The target is the bacterial organic hydroperoxide resistance protein OsmC.

Target sequence: MKALYTTTAQTHGGRNGHVETTDGLLKLDLAMPKELGGQGGATNPEQLFAAGYAACFESAIRHIARLQKIPLKDVSITSEVSLYPTPEQGFKLGVKLQAHIKGLEQAQADSLVAKAHEVCPYSNAVRGNIDVQLQVDVAS

Starting nanobody, numbered sequentially along the chain: QVQLQESGGGLVQPGGSLRLSCAASGSISTLMLTGWYRQPPGKQREWVATIIHNGVTMYADSVKGRFAISRDNAKNTVYLQMNDLKPEDTAVYYCNAVKDFEPSWGQGTQVTVSS

Co-folded model of the target and the binder:
């Protein structure tokens, strides 16, 4: 398979350092969050994962809706990413995705979100490893 | 780098109690988590208990209801209260702390549960 797109990011200074893409489009300071005993005031790998997953998952929903000609009025994603310690002195992530959908009945929205989870690149990357919780809220 | 020093180990009869202490060289308020591991004779080191920065505690199934982890931020000390001790609890107990995802370990304290 030939890659459709490749991007590169570089870091310095660990969790209190810096990350940027080699093309310069993303340049961010990193800080340990106050909730983990840090100073806060900058982003962290967990926030970057949550933002990327939310954006990717929304795109997957819109893609499936377009392919199936579903009359989606609006969608937005809330991605909650949690960090857990493991007994092996490691760490693992938990993920909850909340899809906020307008213009569909609950059953149709549930089906749309489930299909988006099958095709989303982030969902495919973590499948079989992270238990991703899905929640679907509908409004008129 | 956080330096950790355990104390409170010793010989105790089955059913007895011990309290382990772990003194940290710096403020424990900046740690992501602290905890206890133990290494039984001839076995791999295993997790016992953790207290995370926000005060939430977690325990291995083998010690739930018998052990309690706590901390005193003013004294920069973490405690493990061990009640209803069993011969299976015999091990070297190690204090562990993580700051900025970097672990530190104490030297260990021996706990022996025997008649």
């Amino acid at each position: 398979m030939k890659a459709l797109y490749t991007t590169t990011a570089q870091t310095h200074g660990g969790r209190n350092g810096h990350v940027e893409t080699t093309d310069g489009l993303l340049k961010l300071d990193l800080a340990m969050p106050k909730e983990l005993g840090g100073q806060g005031g900058a982003t962290n790998p967990e926030q970057l994962f949550a933002a990327g997953y939310a954006a990717c998952f929304e795109s997957a929903i819109r893609h499936i809706a377009r392919l199936q000609k579903i009359p989606l009025k609006d969608v937005s994603i809330t991605s909650e990413v949690s960090l857990y310690p493991t007994p092996e002195q490691g760490f693992k992530l938990g993920v909850k995705l909340q899809a906020h959908i307008k213009g569909l009945e609950q059953a149709q929205a549930d089906s749309l979100v489930a299909k988006a989870h099958e095709v989303c690149p982030y969902s495919n990357a973590v499948r079989g490893n992270i238990d991703v919780q899905l929640q679907v809220d509908v409004a008129s | 780098q956080v330096q950790l020093q355990e104390s409170g180990g010793g010989l105790v009869q089955p059913g007895g109690s011990l309290r382990l202490s772990c003194a940290a060289s710096g403020s424990i308020s900046t740690l992501m988590l602290t905890g206890w591991y133990r290494q039984p004779p001839g076995k791999q080191r295993e997790w016992v208990a953790t207290i995370i920065h926000n005060g939430v505690t977690m325990y291995a199934d083998s010690v739930k209801g018998r052990f309690a982890i706590s901390r005193d931020n003013a004294k920069n000390t973490v405690y493990l209260q061990m009640n209803d001790l069993k011969p299976e609890d015999t091990a070297v107990y190690y204090c562990n702390a993580v700051k900025d995802f970097e672990p530190s370990w104490g030297q260990g304290t021996q706990v022996t549960v025997s008649s």

All structures and outcomes here come from computational prediction, and none has been measured in an assay.

We begin with T30S, in the binder's CDR1, where Thr30 only grazes the target's Leu36 and Gly37. The substitution is predicted to be tolerated. Serine grazes the same residues, so the missing methyl group probably did little. The starting design remains our template, the best design so far, on which each mutant is built.

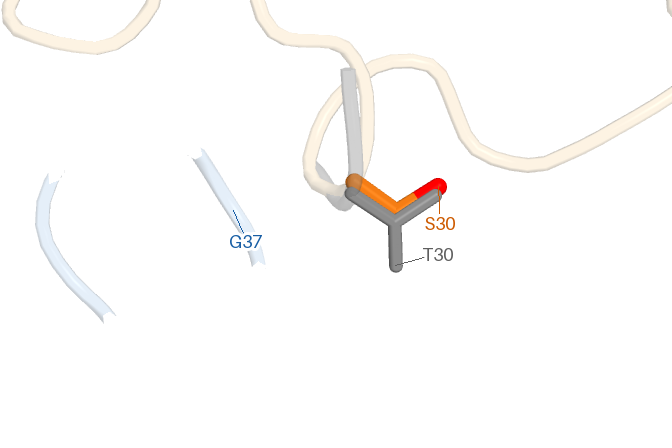
T30S beside target Gly37, with the old side chain gray, the new one orange and the target blue. Each close-up shows one of several predicted models, with close polar atoms joined by dashes; the description keeps to bonds found in a majority of the models.

Next we pair N54Q in CDR2 with D100E in CDR3. Asn54 has no lasting contact with the target, and Asp100 brushes its Asn16 and Met32. The prediction is advantageous, and this mutant becomes the template. Gln54 now rests against target Glu35, while Glu100 hydrogen-bonds to Asn16 and packs against Met32. Each side chain gains one methylene, which plausibly brings it within reach, though we cannot divide the credit.

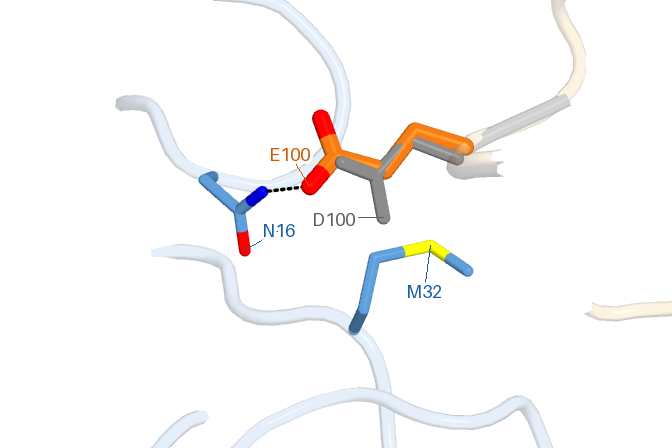
D100E with target Asn16 and Met32.

Now take F101E. This CDR3 phenylalanine nestles among the target's Arg15, Met32, Leu36, Leu83 and Phe91. Glutamate is predicted to be severely damaging, and the model can no longer place the binder with confidence. Despite the arginine, the patch is mostly hydrophobic, so a carboxylate likely loses the ring's packing and is costly to bury.

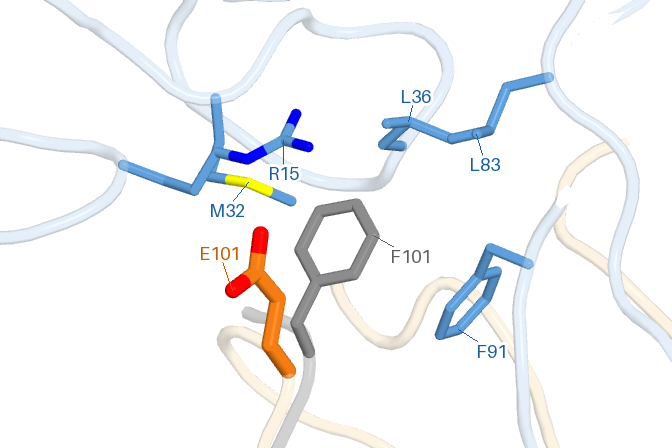
F101E, laid onto the template's pose, among target Arg15, Met32, Leu36, Leu83 and Phe91.

Next door, E100H replaces the glutamate that bonds to target Asn16 and lies against target Met32. The predicted damage is large. Histidine still packs on Met32, but the hydrogen bond is gone. That suggests packing is not enough here, and that a flexible carboxylate suits the asparagine's amide better than an imidazole does.

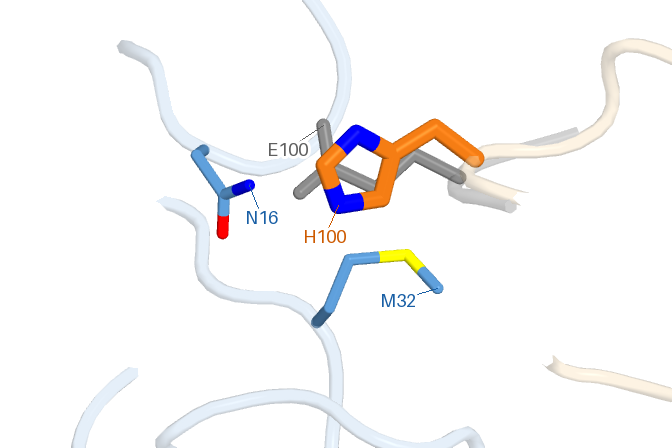
E100H with target Asn16 and Met32.

The next mutant combines L33Y, Q54G and E100D. In the template, Leu33 of CDR1 sits on target Pro85, Gln54 on Glu35, and Glu100 engages Asn16 and Met32. Together, the substitutions are predicted to be highly damaging. Tyr33 adds contact with target Phe91, and the binder's Tyr37 and Asn96 gain hydrogen bonds to Gln89. But Gly54 loses Glu35, and Asp100 only skims its partners. Those losses may outweigh the gains, or the tyrosine may itself fit poorly.

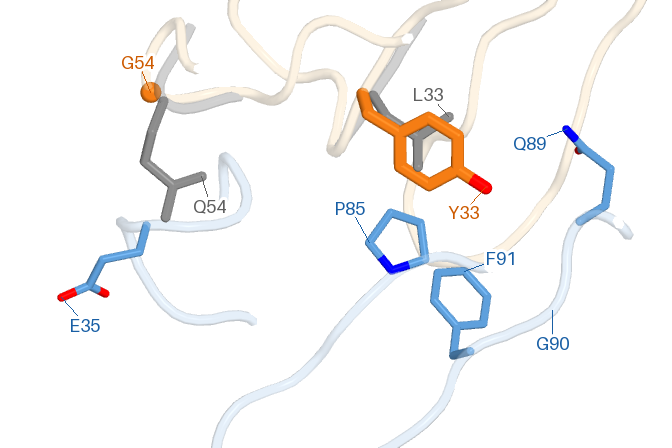
L33Y and Q54G with target Glu35, Pro85, Gln89, Gly90 and Phe91.

With H53T we come to a CDR2 histidine that lies along the target loop of Glu35, Leu36 and Gly37. This one is predicted to be damaging. Threonine keeps only a faint touch on Glu35, perhaps because its short, branched side chain cannot follow the loop as far as Leu36.

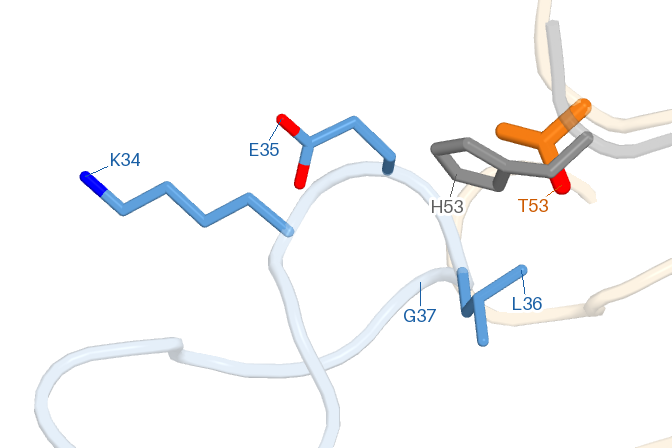
H53T beside target Lys34, Glu35, Leu36 and Gly37.

Now T30S returns, with L33H. Thr30 grazes target Leu36 and Gly37, and Leu33 packs against Pro85. For this pair the prediction is damaging. Ser30 behaves as before, His33 still meets Pro85, and the binder's Tyr37 and Asn96 bond to target Gln89, but its Met58 comes off Pro85. Since T30S alone was neutral, suspicion falls on the histidine, whose polar ring may suit the proline less well than leucine.

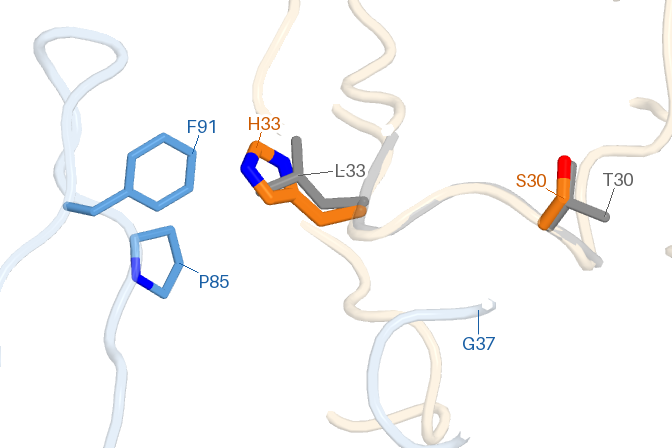
L33H and T30S with target Gly37, Pro85 and Phe91.

Consider M32A, L33Y and F101L together. The binder's Met32 packs against the target's own Met32, Leu36 and Phe91, all of which Phe101 also touches, while Leu33 covers Pro85. The combination is predicted to be severely damaging, and no reliable pose emerges. Shrinking two side chains that share one hydrophobic patch probably hollows out the interface, although no single substitution can be blamed.

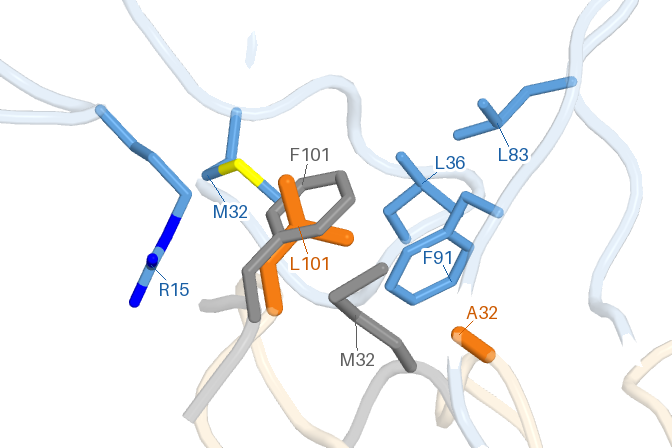
F101L and M32A with target Arg15, Met32, Leu36, Leu83 and Phe91.

We move to S29N, L31Y and I52P. In CDR1, Ser29 brushes target Gly37 and Leu31 brushes Leu36, while Ile52 in CDR2 has no consistent partner. All three together are predicted to be tolerated, and we keep the template. Asn29 and Pro52 make no steady contact, Tyr31 just reaches Leu36, and the two Met32 side chains, binder's and target's, part company. The substituted positions seem peripheral enough to absorb these changes.

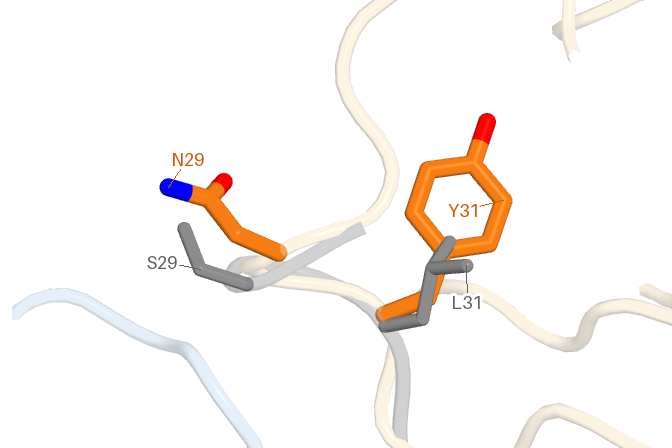
L31Y and S29N, with no target residue close enough to draw.

Another mutant joins T30S to I52V, changing the threonine that skims target Leu36 and Gly37 and the isoleucine that lacks a partner. The predicted effect is neutral. Ser30 keeps its light contacts and Val52 just touches target Pro85, apparently too little to matter.

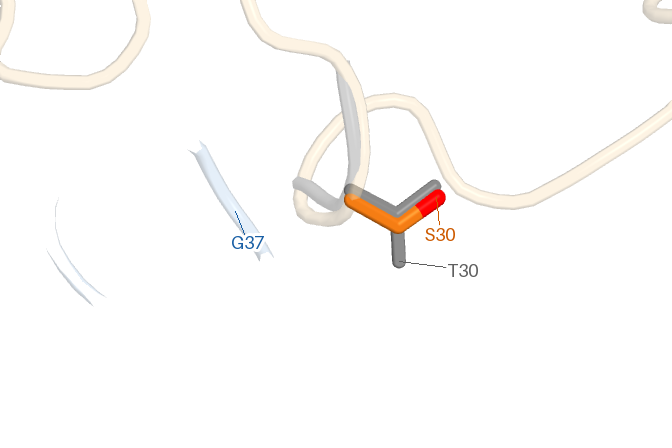
T30S near target Gly37.

What about H53W with Q54R? His53 lies against target Glu35, Leu36 and Gly37, and Gln54 against Glu35. The two are predicted to be damaging. Trp53 packs on Lys34 and Glu35 but gives up Leu36 and Gly37. Arg54 finds no stable partner, even with a glutamate nearby. The larger side chains seem to fit this loop less well, though either could be responsible.

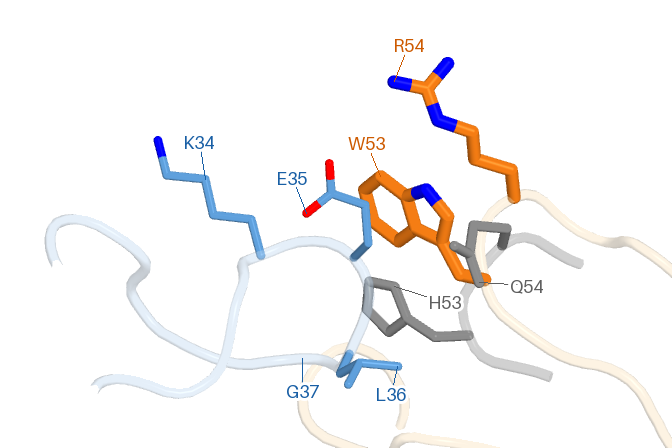
H53W and Q54R with target Lys34, Glu35, Leu36 and Gly37.

N96Y changes a residue at the base of CDR3 that has no steady target contact in the template. Tyrosine is predicted to be advantageous, and we carry it forward. Its ring packs against target Gln89, and the binder's framework Tyr37 gains a hydrogen bond to the same glutamine. The larger side chain probably fills a gap and helps hold Gln89 in place.

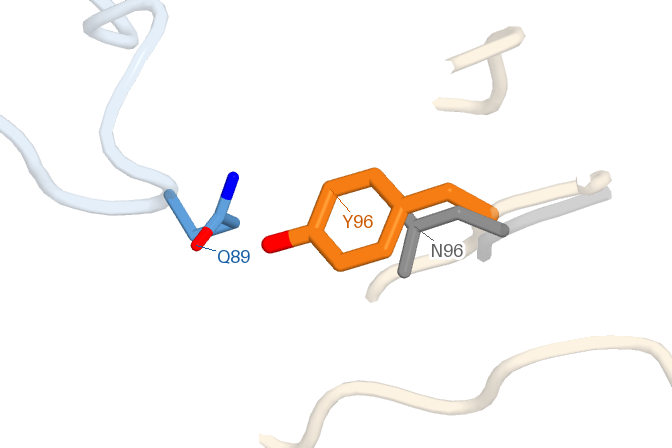
N96Y with target Gln89.

On this template we try S29T and H53N. Ser29 grazes target Gly37, while His53 packs along Glu35, Leu36 and Gly37 and bonds to the Glu35 backbone. The pair is predicted to be tolerated, so the template stands. Thr29 grazes Gly37 too, Asn53 lightly touches the stretch from Lys34 to Gly37, and the binder's Gln54 leaves Glu35. These thinner contacts do not explain the unchanged outcome, though asparagine, unlike threonine or tryptophan at 53, still reaches Leu36.

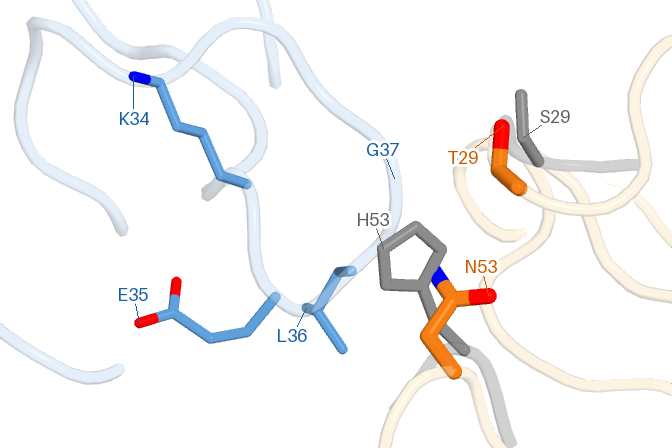
H53N and S29T with target Lys34, Glu35, Leu36 and Gly37.

Now we repeat S29T and H53N and add I52L. Again Ser29 is barely on target Gly37 and His53 lies along the Glu35 loop, while Ile52 makes no steady contact. This trio is predicted to be advantageous and becomes the template. Thr29 still grazes Gly37, Leu52 brushes Pro85, Asn53 packs against Glu35 and Leu36, and Gln54 stays on Glu35. Only I52L separates this mutant from the previous one, so leucine makes the difference in this setting. Valine also touched Pro85, without benefit, so leucine may instead help by seating CDR2 better.

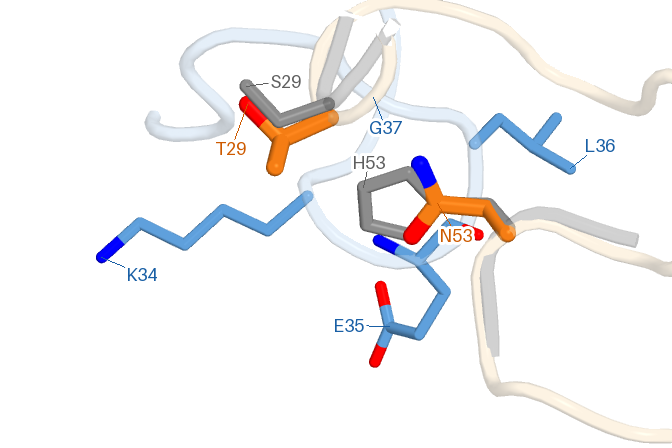
H53N and S29T beside the target loop from Lys34 to Gly37.

Next come L33M and L52Y. Both leucines face target Pro85, Leu33 closely and Leu52 lightly. The model predicts heavy damage. Met33 moves to target Gln89 and Phe91, and Tyr52 takes up Pro85 and Phe91. The binder's Trp47 and Met58 gain contacts along target residues 86 to 88, but Tyr37 loses its bond to the Pro87 backbone, Phe101 leaves Leu83, and Trp105 leaves Gln89. The new side chains appear to push the binder off its established anchors.

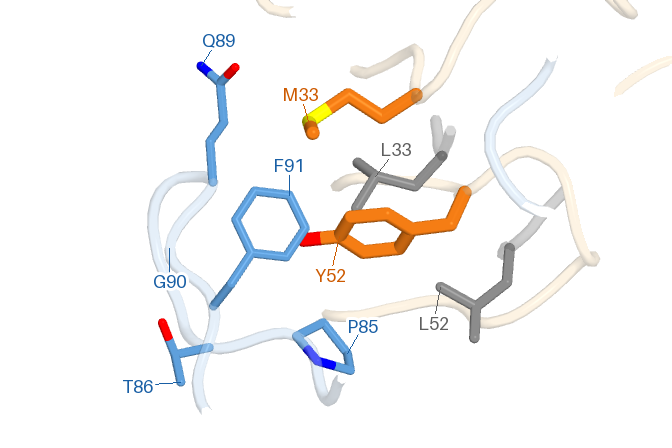
L52Y and L33M with target Pro85, Thr86, Gln89, Gly90 and Phe91.

Then we have L31F with Y96F. Leu31 skims target Leu36 and Gly37, and Tyr96 packs against Gln89. This mutant is predicted to be damaging. Both phenylalanines keep those contacts, although the binder's Met58 loses target Pro85. The tyrosine hydroxyl may matter beside the polar glutamine, but the contacts do not show it, and L31F could contribute.

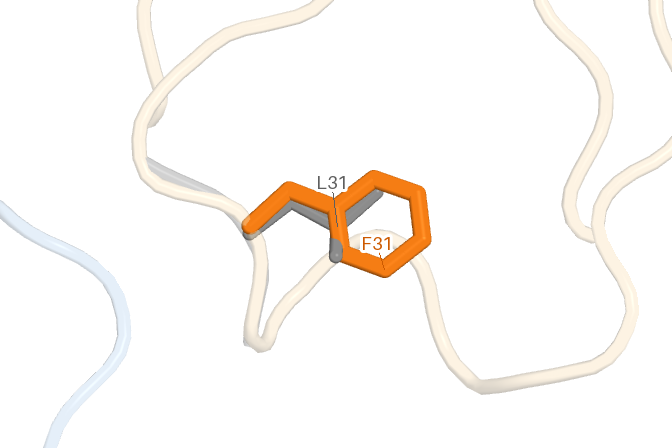
L31F, with no target residue near enough to draw.

The best design overall therefore carries S29T, I52L, H53N, N54Q, N96Y and D100E. It is predicted to be far better than the start, with a confidently modelled interface.

Its sequence is: QVQLQESGGGLVQPGGSLRLSCAASGSITTLMLTGWYRQPPGKQREWVATILNQGVTMYADSVKGRFAISRDNAKNTVYLQMNDLKPEDTAVYYCYAVKEFEPSWGQGTQVTVSS

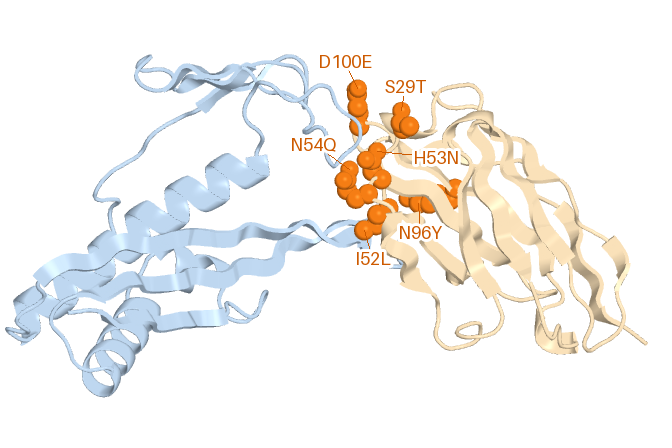
The whole final complex, with the target pale blue, the binder pale orange and the side chains that differ from the start as orange spheres.

So what does this target want? The predictions favor a hydrophobic center, with the binder's Phe101 and Met32 covering the patch around target Met32, Leu36, Leu83 and Phe91. Beside it, they favor glutamate at 100, long enough to hydrogen-bond to target Asn16.

Along the target's stretch from Pro85 to Gln89, the favored binder has Leu33 and Met58 on Pro85, with Leu52 close by. Trp47 lies on Pro87, Tyr37 bonds to that proline's backbone, and Tyr37, Tyr96 and Trp105 surround Gln89. At the target's Glu35 loop, the predictions favor asparagine or histidine at 53, reaching Leu36, and glutamine at 54. Binder positions 29 and 30 accept small polar alternatives.

The predictions argue against a negative charge at 101, losing the hydrogen bond at 100, and threonine at 53. On the evidence of combined substitutions only, they also discourage shrinking the hydrophobic center, replacing Leu33, and adding bulk at 52 to 54. Extra contacts are not expected to help when they come at the cost of these anchors.